# An antibody Fv against a DUF1488 domain-containing protein

Target, DUF1488 domain-containing protein from Ancylobacter mangrovi: MWIMALMRVSGEPTFDDETTIRFPMRDATTGQDVTCSISAEALRKKFGAGGDPLRAFMAHRVPIELAVSVRYRRDGTGVHLSATDL

Starting binder, an antibody Fv (H: heavy chain, L: light chain, each numbered sequentially): VH: QVQLQESGPGLVEPSGTLSLTCAVSGGSIISGYNWTWVRQTPGTGLEWIGEIDGSGTTYYNPSLKSRVTISVDKSKNQFSLKLSSVIAADTAAYYCARKAIDSLSLDYWGQGTLVTVSS VL: DIQMTQSPSSLSASVGDRVSITCRASQNISFYLNWYQQKPGKAPKLLINAASTLQSGVPSRVSGSGSGTDFTLTISSLQSEDFATYYCQQLFQAPITFGQGTKVEIK

In silico complex, binder last:
């Protein structure tokens, strides 16, 4: 019987290297914190162009969180979304 | 546009087998989706029966698991429901639906078909 | 199994009214909640996935909010086509379960 892999947690996303948004999730089974990420390129191409990447992430947070959850391999390793993943 | 249509007998004798088929048009049954059966009664509301994924793996509601079989016929672009040993409580409207994995939703539904278990 | 409880079971409202329907999960389901609209004799129609994501073709007067255990569907200015029964549905874990429904009636 299946269970979804990741849950949203409180925690601010970061955009530290000018290419990648990092955001926290939690393994729904183990309770382990898991850092997931999405490239700024993927944000721009899938969810629209322009503006601040962090603002774009917050505007589209739900579909991004869903995308990492369905890809998570349940091994504690965070999921990275690139432009080709979306 | 993807469309789903249920078919099968509307009347089943007690202890018999309820057998329904869902024809999928406007899209391939093989790609990216789970194929789902849901039923509805005024008394029990909407109840998920189960689903089958693209690899053929099935997931059934534990309340029905011993009596339910869901299968796919890829050549006909169809999936099917069999529910054995039916009782009056199995009288319901039966829906097939597509479960989109990337949005985790039942985004297309058939029109539904009423199946009555005669007593 | 995760129990989904809707409130109210029914309500009467007039065109132009703001209505809200709540759905409570028996455990934390994060954001894995959908809303459906059903009219008599028809299949349910998906309105919202993942608590707040509005489906294409659904008017902007419809919105969803919440996470965890408490969720709300809001129709900001009720129209004649909004009189229907609304269901929440969790898909955080199998078996998929639905709320018992909320009937929105004209009055």
């Amino acid at each position: 019987m299946w269970i979804m892999a990741l849950m949203r947690v409180s925690g601010e996303p970061t955009f530290d290297d000018e290419t990648t948004i990092r955001f926290p999730m939690r393994d729904a089974t183990t309770g382990q914190d898991v850092t997931c990420s999405i490239s700024a390129e993927a944000l721009r191409k899938k969810f629209g162009a322009g503006g601040d990447p962090l603002r774009a992430f917050m505007a589209h947070r739900v579909p991004i969180e869903l995308a990492v959850s369905v890809r998570y391999r349940r091994d504690g390793t965070g999921v990275h979304l690139s432009a080709t993943d979306l | 546009q993807v469309q789903l249509q249920e078919s099968g007998p509307g009347l089943v004798e007690p202890s018999g087998t309820l057998s329904l088929t869902c024809a999928v048009s406007g899209g391939s049954i093989i790609s990216g989706y789970n194929w789902t059966w849901v039923r509805q009664t005024p008394g029990t509301g909407l109840e998920w029966i189960g689903e089958i994924d693209g690899s053929g793996t099935t997931y059934y509601n534990p309340s029905l698991k011993s009596r339910v079989t869901i299968s796919v016929d890829k050549s006909k672009n169809q999936f099917s429901l069999k529910l054995s040993s039916v009782i009056a409580a199995d009288t319901a409207a039966y829906y097939c639906a597509r479960k989109a994995i990337d949005s985790l939703s039942l985004d297309y539904w058939g029109q539904g078909t009423l199946v009555t278990v005669s007593s | 199994d995760i129990q989904m409880t809707q409130s109210p079971s029914s309500l009467s409202a007039s065109v132009g009214d703001r209505v809200s329907i709540t759905c409570r999960a028996s455990q934390n389901i994060s954001f894995y909640l959908n809303w459906y609209q059903q009219k008599p004799g028809k299949a349910p129609k998906l309105l919202i996935n993942a608590a707040s994501t509005l489906q294409s073709g659904v008017p902007s007067r419809v919105s969803g909010s919440g996470s965890g255990t408490d969720f709300t569907l809001t129709i900001s200015s009720l129209q004649s086509e909004d009189f229907a029964t609304y269901y929440c549905q969790q898909l955080f874990q199998a078996p998929i379960t639905f709320g018992q429904g909320t009937k929105v009636e004209i009055k």

All structures and outcomes described here were computed, not measured; they are likely effects, but unverified.

## The light-chain loops CDR-L1, CDR-L2 and CDR-L3

The starting Fv was the first reference. Computed L:Asn28→Val + L:Ser30→Asp + L:Tyr32→Arg against it was strongly negative for binding, so the reference stood. In the reference, L:Asn28 and L:Ser30 packed on the target's Met7, and the L:Ser30 side chain hydrogen-bonded to the backbone of Arg8. L:Tyr32 packed on Met4 and hydrogen-bonded to the Leu6 backbone and to Ser69. None of the three replacements was placed reliably by the model. Putting charge at two positions that touched methionines probably hurt, though the three changes cannot be separated.

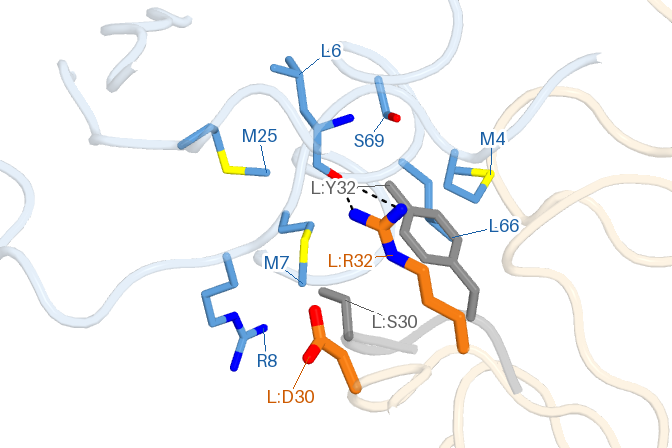
Close-up of L:Tyr32→Arg and L:Ser30→Asp near target residues Met4, Leu6, Met7, Arg8 and Ser69, with the old side chains gray, the new ones orange and the target's residues blue. The close-ups each come from a single predicted structure, whose polar contacts are dashed; the text counts only contacts that most of the models share.

Against the reference, the L:Ser52→Val + L:Leu91→Val + L:Pro95→Leu mutant was predicted to lose heavily on affinity, and it was dropped. The original residues had made only marginal contacts: L:Ser52 with the target's Val62, L:Leu91 with Trp2 and Met4, and L:Pro95 with Met1. The new side chains had no dependable placement. So little lost contact does not explain so large a drop; a disturbed CDR-L3 shape, with proline removed, is one possibility.

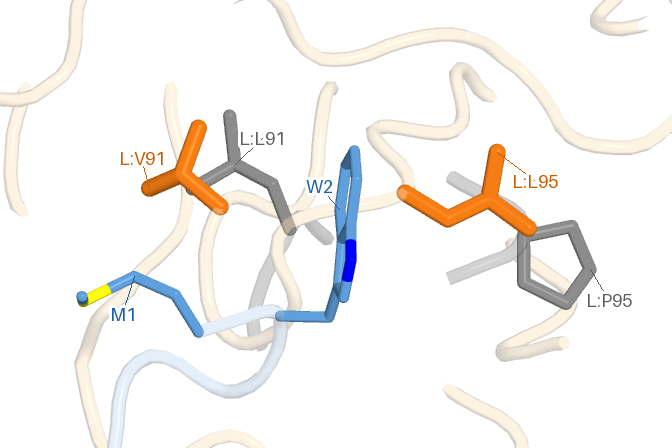
Close-up of L:Leu91→Val and L:Pro95→Leu near target residues Met1 and Trp2.

Applied to the reference, L:Ser30→Gly + L:Phe92→Leu was predicted to disfavor binding by a wide margin, and the reference was kept. L:Phe92 had packed on the target's Ile3, Met4, Met7 and Ala28 while its backbone paired with that of Met4. Glycine has no side chain with which to replace the L:Ser30 hydrogen bond to the Arg8 backbone, and leucine lacks the aromatic ring. Either loss may have mattered; neither new residue was modelled with confidence.

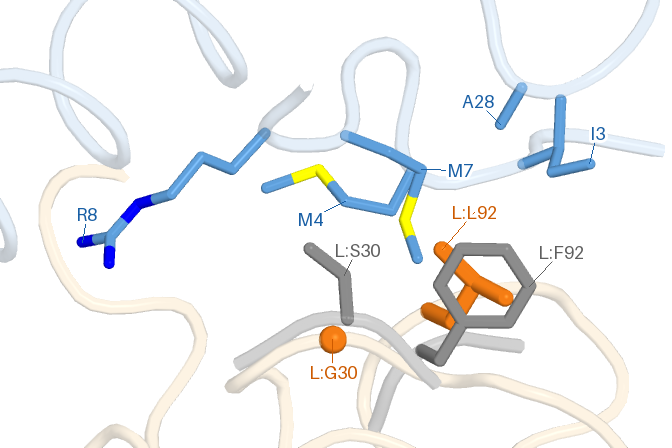
Close-up of L:Phe92→Leu and L:Ser30→Gly near target residues Ile3, Met4, Met7, Arg8 and Ala28.

## CDR-H3 and the edge of the light chain

Predicted affinity for the target following H:Lys99→Phe + H:Ser103→Ala, with the reference as the yardstick, was maintained, so the reference did not change. H:Lys99 had brushed the target's Trp2, and H:Phe99 made no lasting contact. Residue 103 grazed Leu66 both before and after. Positions that contribute so little contact could plausibly tolerate a change of chemistry.

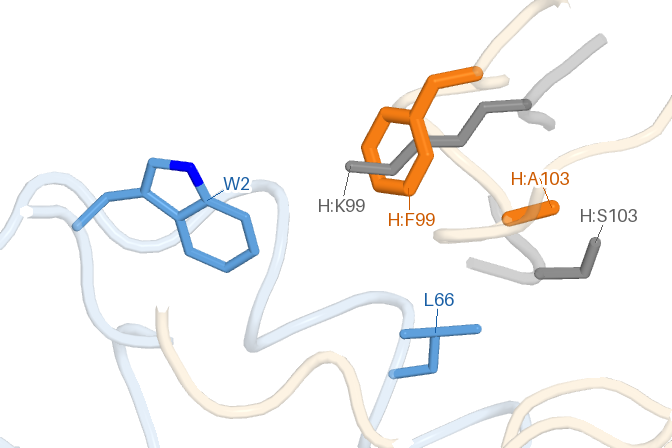
Close-up of H:Ser103→Ala and H:Lys99→Phe near target residues Trp2 and Leu66.

When L:Phe31→Glu was introduced into the reference, binding was predicted to be weakened, and the change was not kept. L:Phe31 had packed on the target's Arg8, Glu65 and Leu66, whereas the glutamate had no reliable position. A negative charge could in principle suit Arg8, but it would be unwelcome beside Glu65 and offers Leu66 no aromatic surface. This was a single change, so the predicted loss belongs to it.

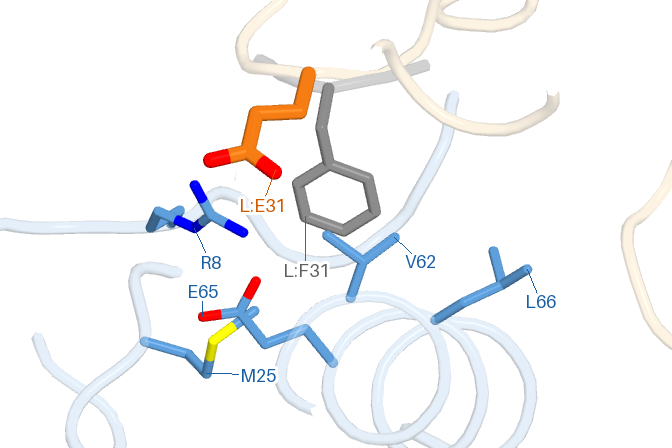
Close-up of L:Phe31→Glu, laid onto the earlier design's pose, near target residues Arg8, Glu65 and Leu66.

Computed H:Ala100→Ser + L:Thr53→Asn against the reference was positive for binding, and this mutant became the new reference. The direct contacts hardly account for it. Residue 100 had no steady contact with the target in either form, and residue 53 went from grazing Val62 and Pro63 to grazing Val62 alone. Elsewhere, H:Glu51 now packed on Trp2. Which change helped, and why, remains open.

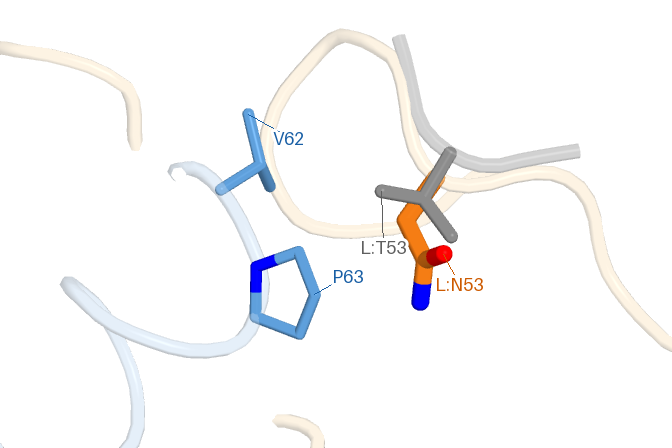
Close-up of L:Thr53→Asn near target residues Val62 and Pro63.

## The aromatic residues of CDR-L1 and CDR-L3

Against the new reference, the L:Phe31→Asn + L:Tyr32→Asn mutant was predicted to lose badly on affinity, leaving the reference in place. L:Phe31 had covered the target's Arg8, Glu65 and Leu66; L:Tyr32 had packed on Met4 and Leu6 and hydrogen-bonded to the Leu6 backbone and Ser69. Neither asparagine was placed with confidence. Two small polar side chains probably could not replace that much aromatic surface, although the pair was not separated here.

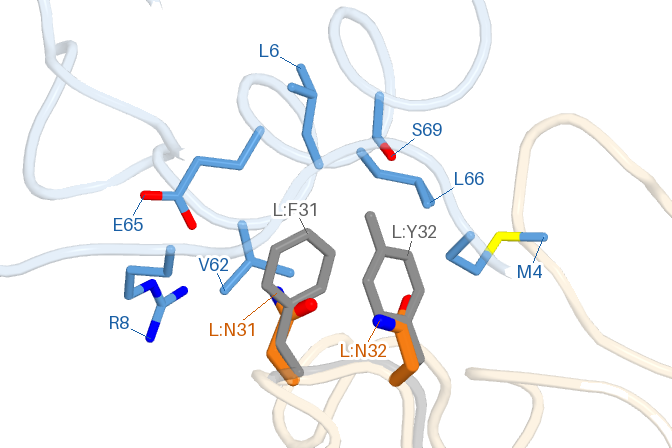
Close-up of L:Tyr32→Asn and L:Phe31→Asn, laid onto the earlier design's pose, near target residues Met4, Leu6, Arg8, Glu65, Leu66 and Ser69.

Applied to the reference, L:Leu91→Phe was predicted to favor binding, and it was carried forward. L:Leu91 had packed on the target's Trp2; L:Phe91 packed on Leu66 instead, and L:Tyr32 gained contact with Leu66 as well. In exchange, H:Glu51 lost its packing on Trp2 and H:Leu104 lost its packing on Leu66. The larger aromatic side chain may have made better use of Leu66, enough to outweigh those losses.

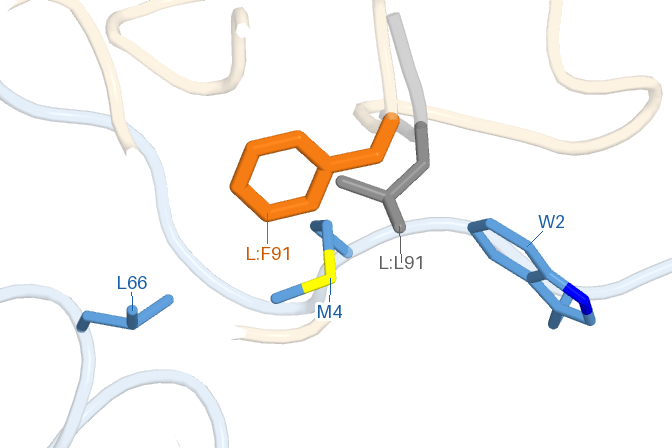
Close-up of L:Leu91→Phe near target residues Trp2, Met4 and Leu66.

Predicted affinity following H:Glu51→Gly + H:Asp102→Asn + L:Phe92→Ala, relative to the reference, decreased sharply, and the mutant was discarded. L:Ala92 kept backbone hydrogen bonds to the target, with Ile3 and Met4, but its side chain packed only on Trp2, not on Ile3, Met4, Met7 and Ala28. H:Gly51 lost a slight touch on Trp2, and H:Asn102 grazed Leu66 and Val70. H:Trp48 and H:Pro62 also came away from Met1, and H:Tyr59 from Trp2. The loss of the large ring at 92 is a likely contributor, but not a proven one.

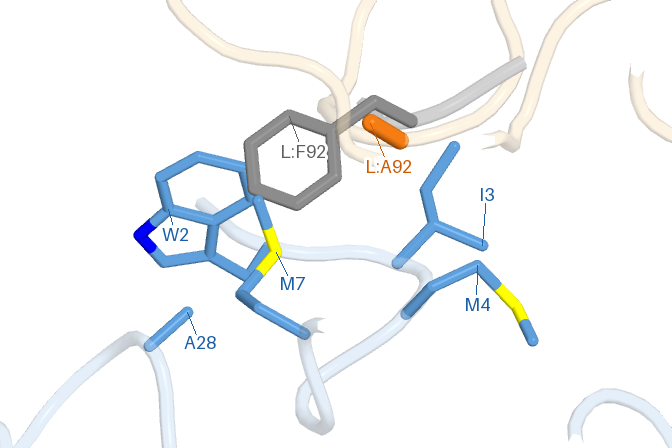
Close-up of L:Phe92→Ala near target residues Trp2, Ile3, Met4, Met7 and Ala28.

When L:Ser30→Tyr + L:Tyr32→Leu + L:Phe92→Ile was introduced into the reference, predicted binding was severely weakened, so the reference stood. The residues replaced had supplied the contact with Met7, the hydrogen bonds to the Arg8 backbone, the Leu6 backbone and Ser69, and the packing on Ile3, Met4 and Ala28. None of the substitutes had a trustworthy position. Leucine and isoleucine are greasy enough for the methionines but have neither ring nor hydroxyl, which may be why they fell short.

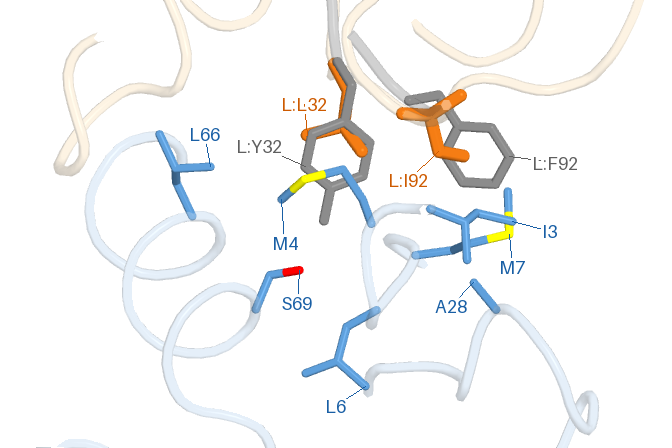
Close-up of L:Phe92→Ile and L:Tyr32→Leu, laid onto the earlier design's pose, near target residues Ile3, Met4, Leu6, Met7, Ala28, Leu66 and Ser69.

## CDR-H3 beside CDR-L3

Computed H:Asp102→Glu against the reference was flat for binding, and it was not adopted. H:Asp102 had grazed the target's Leu66; H:Glu102 grazed Leu66 and Val70, while L:Tyr32 gained packing on Ser69. The charge was unchanged and the side chain only slightly longer, which fits a neutral result.

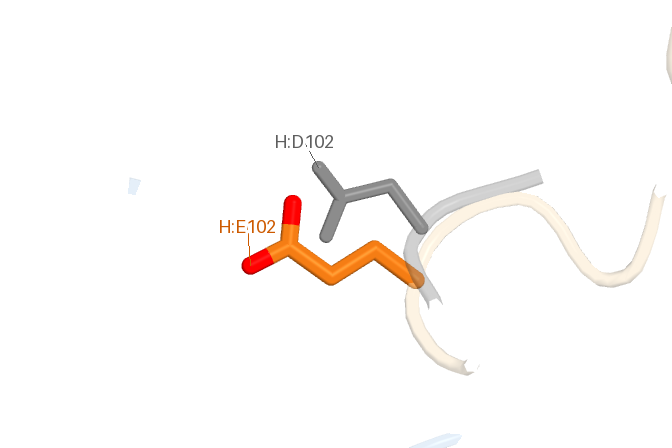
Close-up of H:Asp102→Glu, with no target residue close enough to be drawn.

Against the reference, the L:Ser30→Trp + L:Ala94→Tyr mutant was predicted to lose by a large margin on affinity, and the reference was retained. L:Ala94 had packed on the target's Met1 and Trp2 and shared a backbone hydrogen bond with Trp2; L:Ser30 had held Met7 and the Arg8 backbone. Neither bulky aromatic was placed reliably. Both positions went from small to very large, so crowding is a reasonable suspicion.

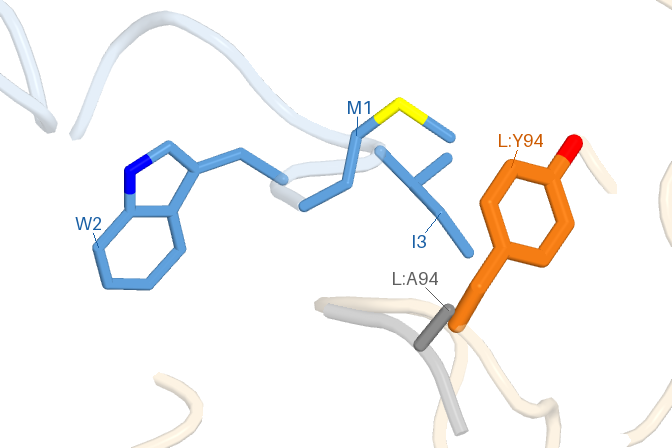
Close-up of L:Ala94→Tyr near target residues Met1, Trp2 and Ile3.

Applied to the reference, H:Asp102→Glu + H:Leu104→Ala + L:Phe91→Leu was predicted to favor binding, and the mutant became the new reference. H:Leu104 had packed on the target's Met4, which H:Ala104 only grazed, along with Leu66. The restored L:Leu91 returned to Trp2, and H:Glu51 packed there again. H:Asp102→Glu alone had been neutral, so the gain probably involved the other two changes. Since phenylalanine at 91 had been favored beside H:Leu104, the best residue there seems to depend on its surroundings.

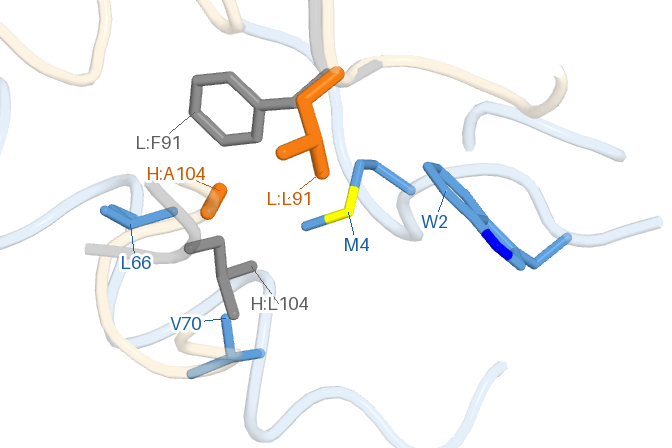
Close-up of H:Leu104→Ala and L:Phe91→Leu near target residues Trp2, Met4, Leu66 and Val70.

Predicted affinity following L:Gln93→Met, with the reference as comparison, was maintained, and the change was not carried forward. Both side chains packed on the target's Ile3. Methionine is similar in length to glutamine but less polar, so polarity appears to matter little here.

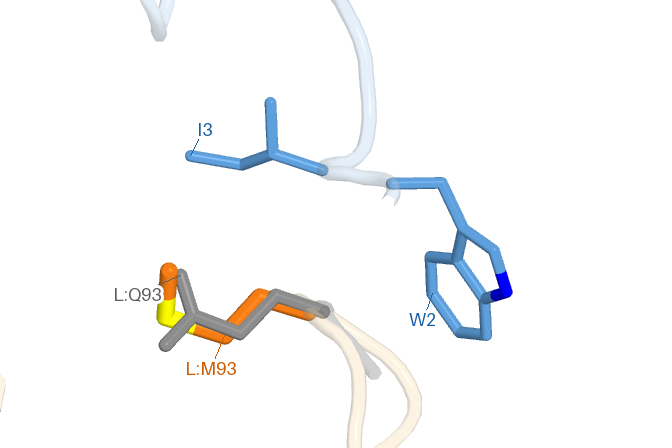
Close-up of L:Gln93→Met near target residues Trp2 and Ile3.

## CDR-H2 and the paired loops

When H:Tyr59→Leu + H:Tyr60→Ile was introduced into the reference, predicted binding was greatly weakened, and the mutant was rejected. H:Tyr59 had packed on the target's Trp2; H:Leu59 moved to Met1. H:Tyr60 had only skimmed Met1, and H:Ile60 made no steady contact. H:Glu51 also lost both its packing on Trp2 and its hydrogen bond to it. Losing an aromatic partner for Trp2 may explain much of this, though the two changes came together.

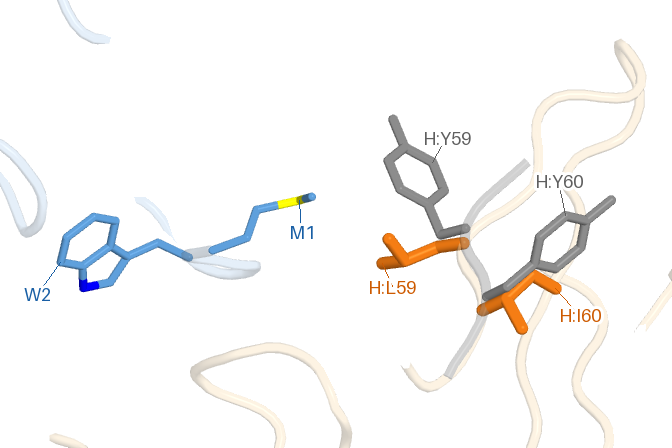
Close-up of H:Tyr59→Leu and H:Tyr60→Ile near target residues Met1 and Trp2.

Computed H:Glu102→Trp + L:Tyr32→Asn + L:Leu91→Tyr against the reference was strongly negative for binding, so nothing was carried forward. H:Glu102 had grazed the target's Leu66 and Val70, L:Leu91 had packed on Trp2, and L:Tyr32 had combined packing on Met4, Leu6 and Leu66 with its two hydrogen bonds. No new side chain was positioned with confidence. Asparagine's much smaller side chain is a plausible part of the problem, but the tryptophan and tyrosine may share it.

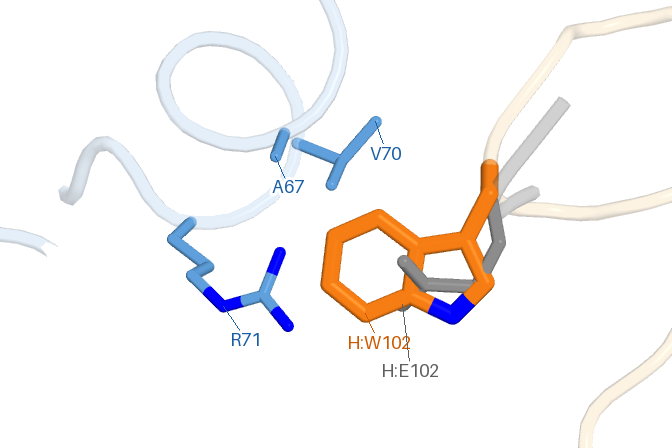
Close-up of H:Glu102→Trp, laid onto the earlier design's pose, near target residues Ala67, Val70 and Arg71.

Against the reference, the H:Tyr59→Asp + L:Phe31→Asn + L:Tyr32→Phe mutant was predicted to lose heavily on affinity, and the reference stayed as it was. H:Tyr59 had faced Trp2, and L:Phe31 had covered Arg8, Glu65 and Leu66. L:Phe32 kept a ring but had no hydroxyl for the hydrogen bonds to the Leu6 backbone and Ser69. All three placements were unreliable. Lost aromatic surface and lost hydrogen bonding probably both contributed, in unknown shares.

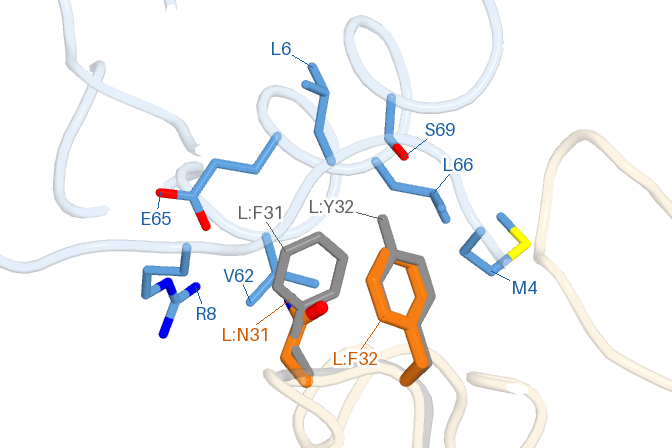
Close-up of L:Tyr32→Phe and L:Phe31→Asn, laid onto the earlier design's pose, near target residues Met4, Leu6, Arg8, Glu65, Leu66 and Ser69.

## The resulting design

The best design overall was the H:Asp102→Glu + H:Leu104→Ala + L:Phe91→Leu mutant. Relative to the start it carried H:Ala100→Ser, H:Asp102→Glu, H:Leu104→Ala and L:Thr53→Asn, with leucine back at L:91. Its predicted binding was far better than that of the starting Fv.

Best design, heavy and light chains: VH: QVQLQESGPGLVEPSGTLSLTCAVSGGSIISGYNWTWVRQTPGTGLEWIGEIDGSGTTYYNPSLKSRVTISVDKSKNQFSLKLSSVIAADTAAYYCARKSIESASLDYWGQGTLVTVSS VL: DIQMTQSPSSLSASVGDRVSITCRASQNISFYLNWYQQKPGKAPKLLINAASNLQSGVPSRVSGSGSGTDFTLTISSLQSEDFATYYCQQLFQAPITFGQGTKVEIK

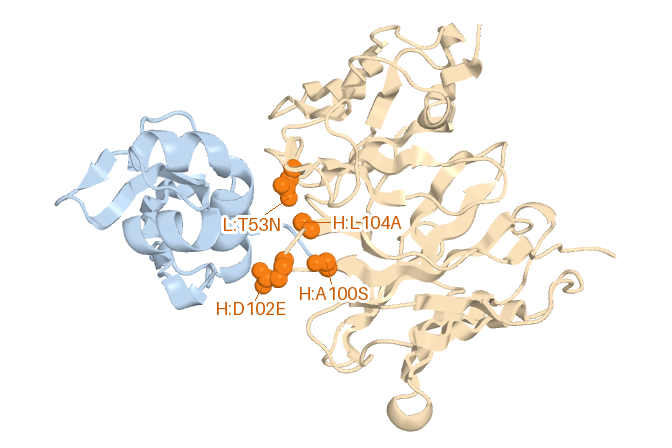
The whole final complex, with the target pale blue, the binder pale orange and the side chains that differ from the start shown as orange spheres.

## What this target wants from a binder

The predictions favored a light chain that covers the target's N-terminal loop and the helix carrying Glu65, Leu66 and Ser69. L:Phe31 is the best-supported position: glutamate alone was predicted to weaken binding, and asparagine appeared only in mutants that lost heavily. An aromatic side chain is favored there. At L:32, tyrosine supplied both a ring and hydrogen bonds; arginine, asparagine, leucine and phenylalanine all came in losing combinations. L:Phe92 likewise looked hard to replace with leucine, alanine or isoleucine, and L:Ser30 with aspartate, glycine, tyrosine or tryptophan, but neither position was tested alone.

Around Trp2, the predictions favored keeping H:Tyr59 aromatic, with H:Glu51 close by, and L:Ala94 small, again on evidence from combined changes. L:91 accepted leucine or phenylalanine depending on its neighbours, while valine and tyrosine appeared only in poor combinations.

There seemed to be more freedom at L:Gln93, where methionine was neutral, at H:Lys99 and H:Ser103, and at H:102 for aspartate or glutamate. Alanine at H:104 was favored only as part of a set. The changes to avoid first are those that strip aromatic surface from L:31, L:32, L:92 or H:59, or that put charge or bulk at L:30.